Side-chain substitutions in a minibinder against a Weissella DUF2513 protein

The target is a DUF2513 domain-containing protein from Weissella. Its site combines a helical surface, where hydrophobic and charged side chains mix, with two strands and their connecting loop.

Target sequence: MKLLEDNVRSVLLDMEDHMKLHEDWQNRDLMDASERTKINIDDYVYTIDNLLDGGYILGKRLGTMGDGDIYMIKSLSFSGHQFLDTVRSPEIWRQTKNVTSKVGSVTVEILSQVATNIISKQLGLN

The starting binder has 66 residues in three helices: MLEERAKKVLEEFKRKNPNKSKFEASYLYSFVLSEKLKGGDPSDEQIREIIREARRLWRRIKRSQQ

Predicted structure:
């Protein structure tokens, strides 16, 4: 299964908009978010897994030995907020995707690096 | 009762999500987890025990619908 760039940004934006302080998201909340973002549930969960593995969201994933995983998501992490801030602008995001389309496989780390470089260039910091 | 509520939750899930049957079990487990946890910061073992209880409930519901 392939990580889709737009799903990474959309999932994080939706979490920022809808997660409330002291409210964990569980499987029911993820299904609601999948419908809200119009990302099919398989791609949505794959995106969540990559965000958890990369440390961009804080939470737990517990296996059920063949009945699917249980999720308990607490919040965006510090790194998650930083990433989202770098790609929040539609202009920066468009440019980020233009660069990453040349690389093949995409990770959240690559998206973050490219977006940061674009911002640095626009600010004249290179 | 938890079992009666769980049956209603699954009926509503199936009605709203007819093509998502592979998510039924974990959806029920999440419901039971929410019902048993009333805030706090449970340990992984506490969560797993509740999931085991939810799986037994899931199996009972599945058998009663055959």
């Amino acid at each position: 299964m392939k990580l889709l760039e737009d799903n990474v940004r959309s999932v994080l934006l939706d979490m920022e908009d809808h997660m409330k302080l002291h409210e964990d998201w569980q499987n029911r909340d993820l299904m609601d978010a999948s419908e809200r973002t119009k990302i099919n549930i398989d791609d949505y969960v794959y995106t969540i897994d990559n965000l958890l593995d990369g440390g961009y969201i804080l939470g737990k994933r517990l296996g059920t030995m063949g009945d699917g995983d249980i999720y308990m998501i607490k919040s965006l992490s510090f790194s998650g907020h930083q990433f989202l801030d770098t790609v929040r602008s539609p202009e920066i995001w468009r440019q980020t995707k233009n660069v990453t389309s040349k690389v093949g496989s995409v990770t959240v780390e690559i998206l973050s690096q490219v977006a940061t470089n674009i911002i640095s260039k626009q600010l004249g910091l290179n | 009762m938890l079992e009666e509520r769980a049956k209603k939750v699954l009926e509503e899930f199936k009605r709203k999500n007819p093509n998502k049957s592979k998510f039924e079990a974990s959806y029920l487990y999440s419901f039971v987890l929410s019902e048993k946890l009333k805030g706090g910061d449970p340990s992984d073992e506490q969560i797993r025990e509740i999931i085991r209880e939810a799986r037994r409930l899931w199996r009972r519901i599945k058998r009663s619908q055959q």

All structures and effects here are computed by structure prediction, and none is measured. Each candidate is built from the reference, meaning the best design so far, and compared with it. Substitutions are always in the binder.

The first candidate is K20->Q + L37->I. Loop residue K20 forms a salt bridge with target E35, while L37 in helix 2 grazes target M72. The pair is predicted to be strongly damaging. No reliable pose emerges, possibly in part because neutral glutamine cannot replace the charge pairing.

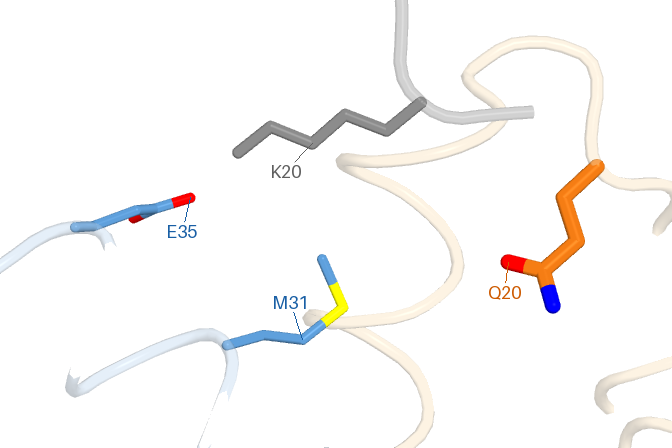
K20->Q overlaid on the earlier pose near target M31 and E35, with the old side chain gray, the new one orange and target residues blue. Each close-up shows one of several predicted models, with close polar atoms joined by dashes; only those that persist from model to model count as bonds in the text.

In F13->M + Y29->R, F13 in helix 1 rests on target M31, and Y29 in helix 2 lies against target T64, D67 and I70, hydrogen bonding to D67. This is predicted to impair binding severely. The binder's placement becomes uncertain, perhaps because flexible chains replace two broad rings.

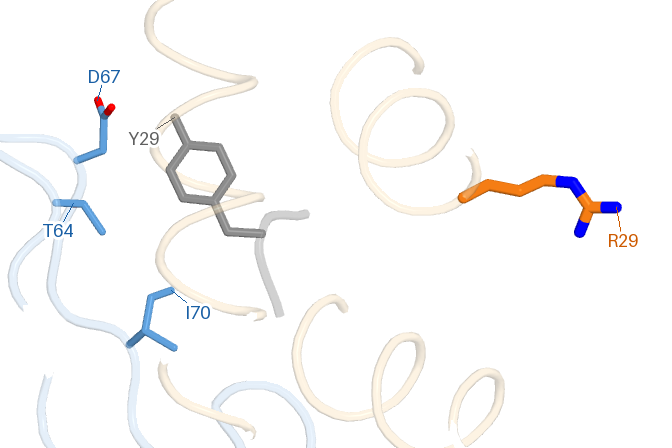
Y29->R overlaid on the earlier pose, with target T64, D67 and I70.

S30->E + I51->M changes a helix 2 serine that hydrogen bonds to target Q26 and the N27 backbone, and a helix 3 isoleucine touching target I70. It is predicted to diminish binding. There is no dependable pose, though glutamate may be too long for the serine's space.

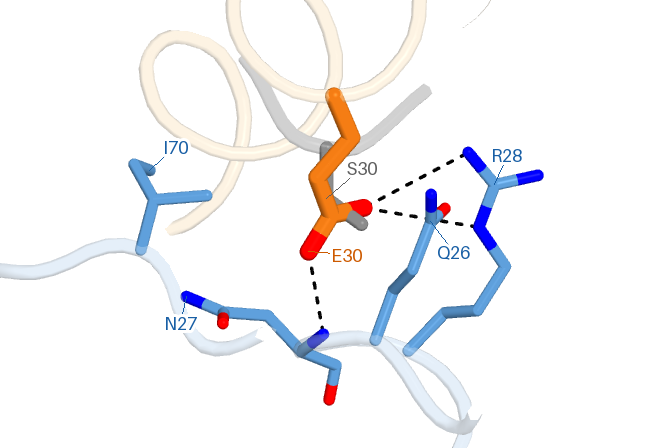
S30->E beside target Q26, N27, R28 and I70.

K20->R + K22->R + F23->V alters the loop lysines paired with target E35 and D42, and the helix 2 ring against target I41. The combination is predicted to be damaging and leaves the pose unresolved. Both charges survive, so lost ring packing or arginine's different shape could be responsible.

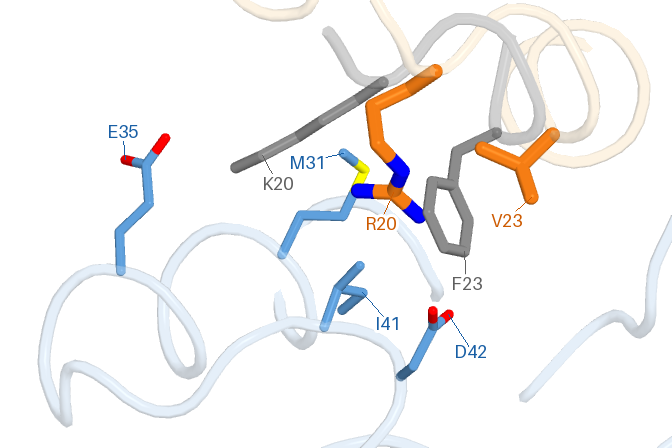
K20->R + F23->V near target M31, E35, I41 and D42.

F23->R + I47->N + R55->Y replaces that same ring and two helix 3 residues. I47 contacts target L62 and M72, while R55 engages target D67 and the T64 backbone. The candidate is predicted to impair binding. No clear pose forms, plausibly because two hydrophobic contacts turn polar.

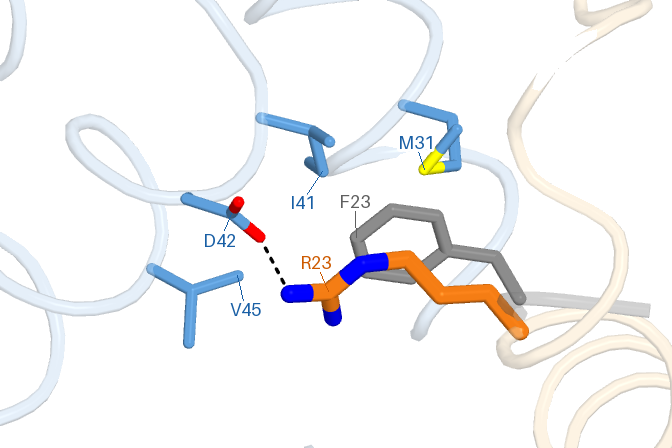
F23->R with target M31, I41, D42 and V45.

K16->R + R59->Y changes residues in helices 1 and 3 that have no steady target contact. It is predicted to boost binding greatly and becomes the reference. R16 lies against target M31 and forms salt bridges with target D32 and E35, while Y59 only brushes target D67.

Elsewhere, binder S21 gains a hydrogen bond to target D42 and binder F23 adds packing against target N27 and L30, although binder K20 and K22 lose their salt bridges. Arginine's broad guanidinium group can span two carboxylates, a likely contribution, but neither substitution is tested alone.

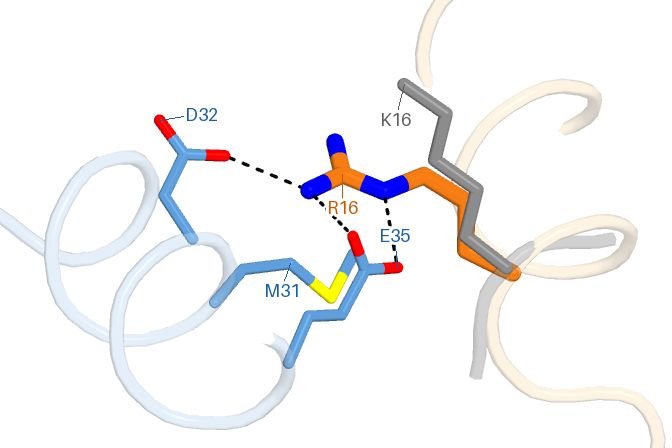
K16->R near target M31, D32 and E35, with the old binder overlaid on the new pose.

Next is F13->M + S26->A + Y29->F. F13 touches target M31, and Y29 hydrogen bonds to target D67. S26 in helix 2 nestles against target G68 and D69, bonding to the D69 backbone. The set is predicted to be strongly damaging. M13 and F29 keep their packing, but both of those hydrogen bonds vanish, suggesting that one or both hydroxyls matter.

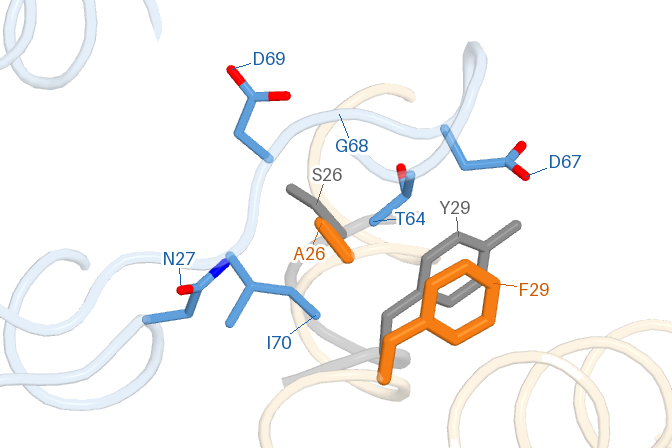
S26->A + Y29->F with target N27, T64, D67, G68, D69 and I70.

K14->R + R16->K + Y59->R changes noncontacting K14 in helix 1, the arginine bridging target D32 and E35, and the tyrosine beside target D67. Binding is predicted to diminish sharply. None of the new residues holds a steady contact. This largely undoes the earlier gain and suggests that positive charge alone is insufficient at position 16.

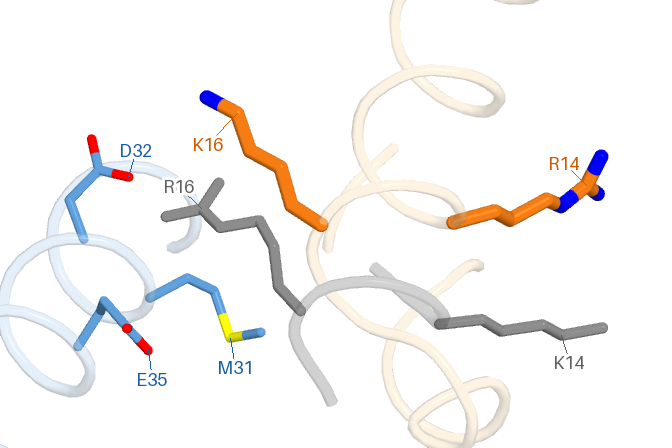
K14->R + R16->K with target M31, D32 and E35.

F23->P + S26->Y + I51->V replaces the ring now surrounded by target N27, L30, I41, V45 and Y71, the serine against the target loop, and the isoleucine on target I70. It is predicted to impair binding greatly. The pose shifts, putting P23 on target D67 and Y26 on target N27 and M31, while V51 keeps its partner. Tyrosine probably cannot fit the serine's niche, nor proline fill the ring's.

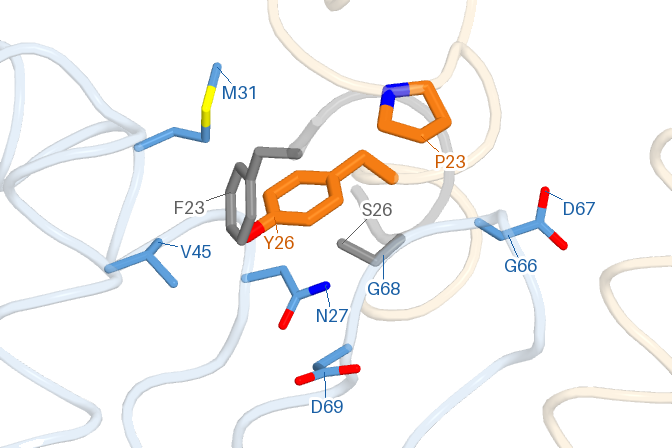
F23->P + S26->Y with target N27, M31, V45 and G66 through D69.

In S21->Y + L33->T, loop residue S21 hydrogen bonds to target D42, and L33 in helix 2 leans on target I70. The pair is predicted to be highly damaging. No trustworthy pose remains, perhaps reflecting added bulk in the loop or less hydrophobic surface on the helix.

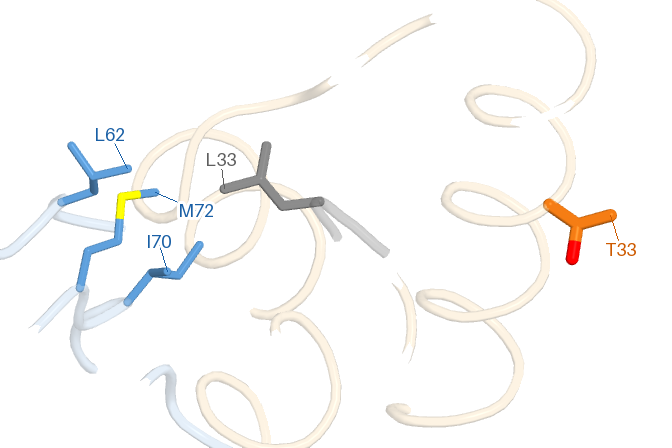
L33->T overlaid on the earlier pose, with target L62, I70 and M72.

R15->K + K22->E + F23->I involves noncontacting R15 in helix 1, a lysine skimming target D42 and D67, and the well-packed ring. It is predicted to diminish binding greatly. I23 only grazes target D67 and G68, and E22 lightly touches the same loop. Isoleucine seems a poor match for the ring's pocket, and nearby acids may repel glutamate.

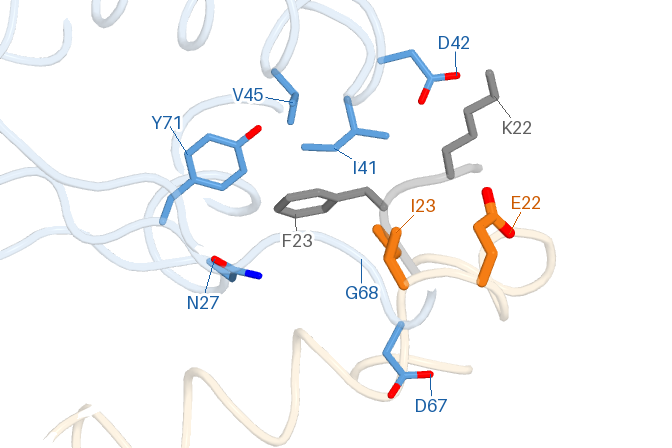
K22->E + F23->I with target N27, I41, D42, V45, D67, G68 and Y71.

R16->L + S26->P + Y59->E changes the arginine at target D32 and E35, the serine whose backbone bonds to target N27 and D67, and the tyrosine near that aspartate. This is predicted to be severely damaging, with no settled pose. Likely liabilities are that leucine cannot form salt bridges, proline lacks a backbone NH, and glutamate brings acid toward acid.

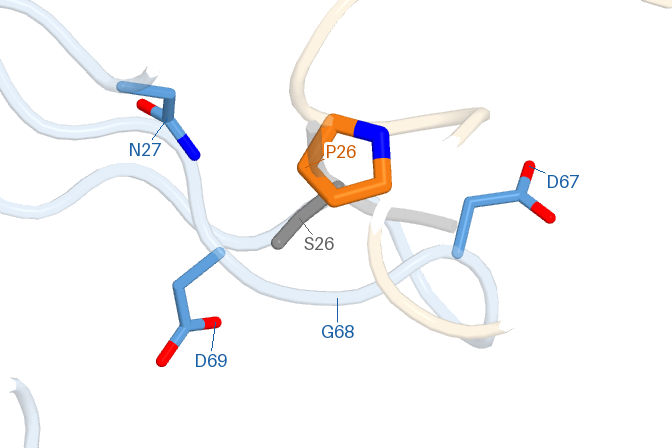
S26->P beside target N27, D67, G68 and D69.

R15->K + R16->E + S26->Y replaces noncontacting R15, the bridging arginine and the serine at the target loop. Binding is predicted to be heavily impaired. The binder cannot be placed reliably, which would fit repulsion from target D32 and E35 together with crowding at the loop.

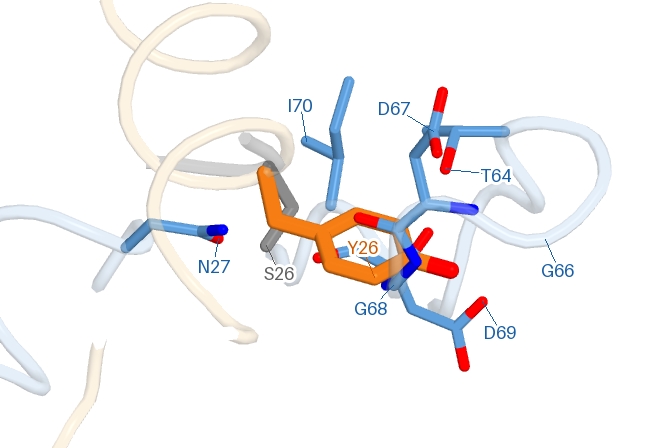
S26->Y overlaid on the earlier pose, with target N27, T64 and G66 through I70.

In Y27->F + F31->E + R55->K, Y27 in helix 2 contacts target N27, R28 and M31, F31 one turn along has no steady partner, and R55 pairs with target D67. The candidate is predicted to be advantageous and becomes the reference. F27 retains the packing, E31 forms a salt bridge with target R28, and K55 keeps its bridge while bonding to the target T64 backbone. Binder E12 also pairs with target R28. Complementing that arginine is a plausible source of the gain, though the substitutions are not separated.

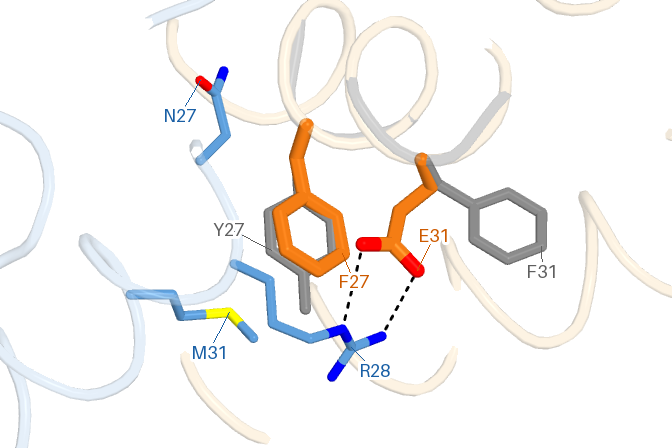
Y27->F + F31->E with target N27, R28 and M31.

I51->R + K55->A changes the isoleucine against target T64 and I70 and the lysine engaging target T64 and D67. It is predicted to be tolerated, with essentially no change, so the reference stays. A55 loses contact, R51 hydrogen bonds to the target G63 backbone, and binder D41 pairs with target K60. The new polar contacts may offset the losses.

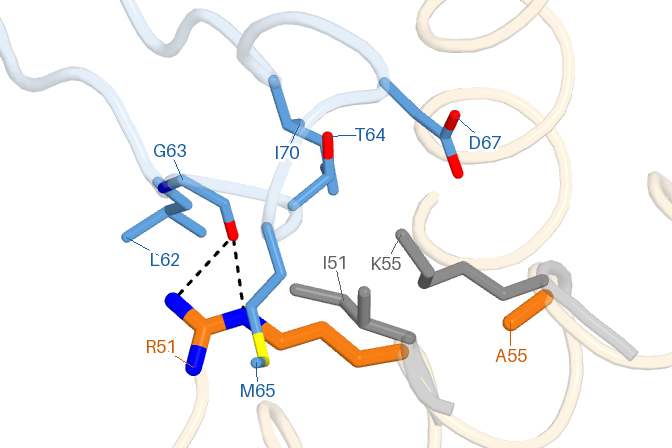
I51->R + K55->A with target L62 through M65, D67 and I70.

E12->T + R16->N + F23->V replaces the helix 1 partners of target R28, D32 and E35, plus the ring in the pocket by target I41. It is predicted to diminish binding. T12 touches target M31, N16 only skims target M31 and E35, and V23 contacts target I41 and G68. Lost salt bridges and a less filled pocket probably both contribute.

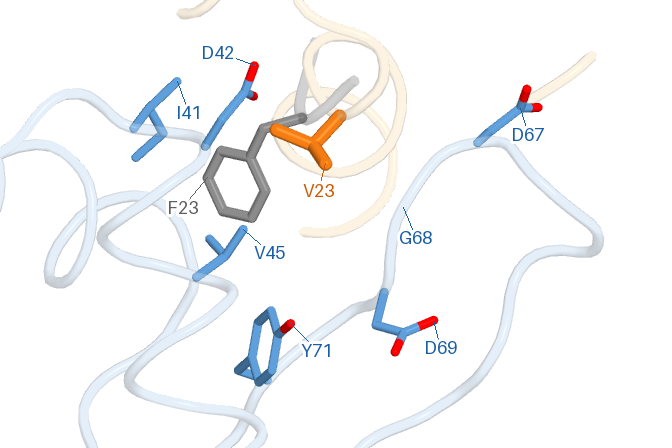
F23->V with target I41, D42, V45, D67 through D69 and Y71.

F13->K + S21->R + Y29->D alters the contacts with target M31, D42 and the T64, D67 and I70 patch, respectively. It is predicted to be very damaging. No convincing pose appears, perhaps because charges replace aromatic packing and the new aspartate would face target D67.

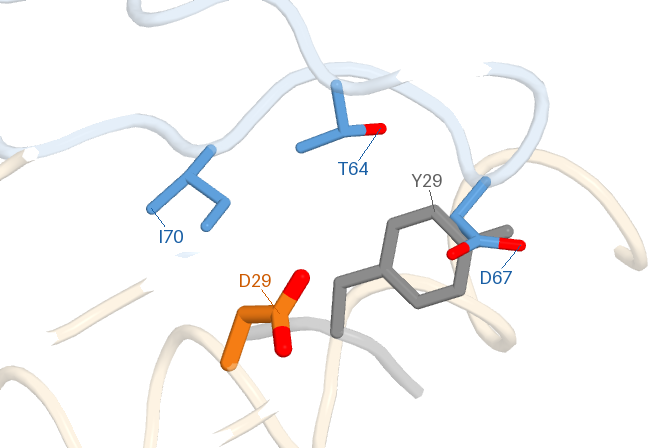
Y29->D beside target T64, D67 and I70.

F23->I + S26->N + E31->F changes the pocket ring, the serine at the target loop and the glutamate paired with target R28. It is predicted to impair binding sharply. N26 still bonds to the target D69 backbone, but I23 and F31 have no steady contacts, and binder K55 and Y59 lose their bonds to target D67. The retained hydrogen bond apparently cannot make up for the missing packing and charge pairing.

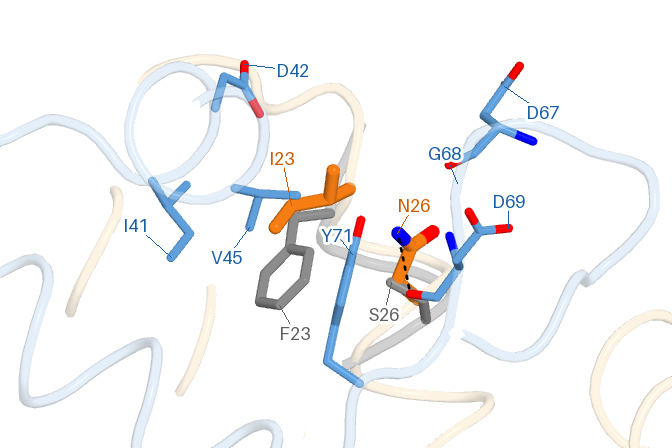
F23->I + S26->N with target I41, D42, V45, D67 through D69 and Y71.

The best design overall carries K16->R + Y27->F + F31->E + R55->K + R59->Y. Its interface is modelled confidently, and together these substitutions are predicted to improve binding greatly over the start.

Final sequence: MLEERAKKVLEEFKRRNPNKSKFEASFLYSEVLSEKLKGGDPSDEQIREIIREAKRLWYRIKRSQQ

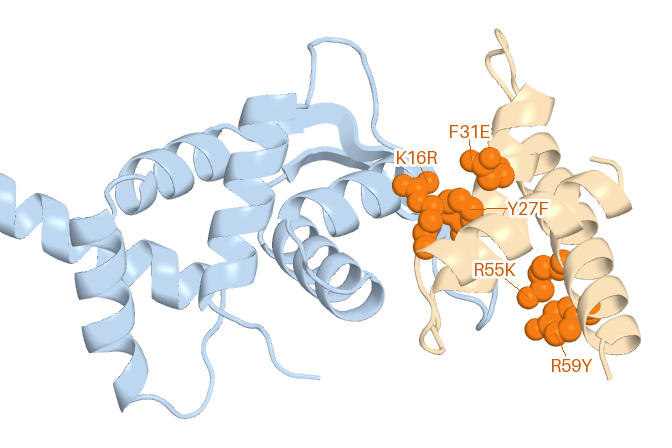
The final complex, with the target pale blue, the binder pale orange and side chains that differ from the start as orange spheres.

The predictions favor an interface centered on binder helix 2: phenylalanine at 23 for the pocket lined by target L30, I41, V45 and Y71, a small serine at 26 against the target loop, and tyrosine at 29 to pack and hydrogen bond at target D67. Binder rings at 13 and 27 cover target M31, serines at 21 and 30 supply compact hydrogen bonds, and leucine at 33 covers target I70. Around this core, they favor arginine at 16 facing target D32 and E35, and glutamates at 12 and 31 facing target R28. Binder positions 51 and 55 appear more adaptable.

Because substitutions come in groups, these individual preferences are inferences. The predictions disfavor designs that remove the ring at 23, enlarge or remove the side chain at 26, put a charge at 29, or replace the arginine at 16, even with lysine.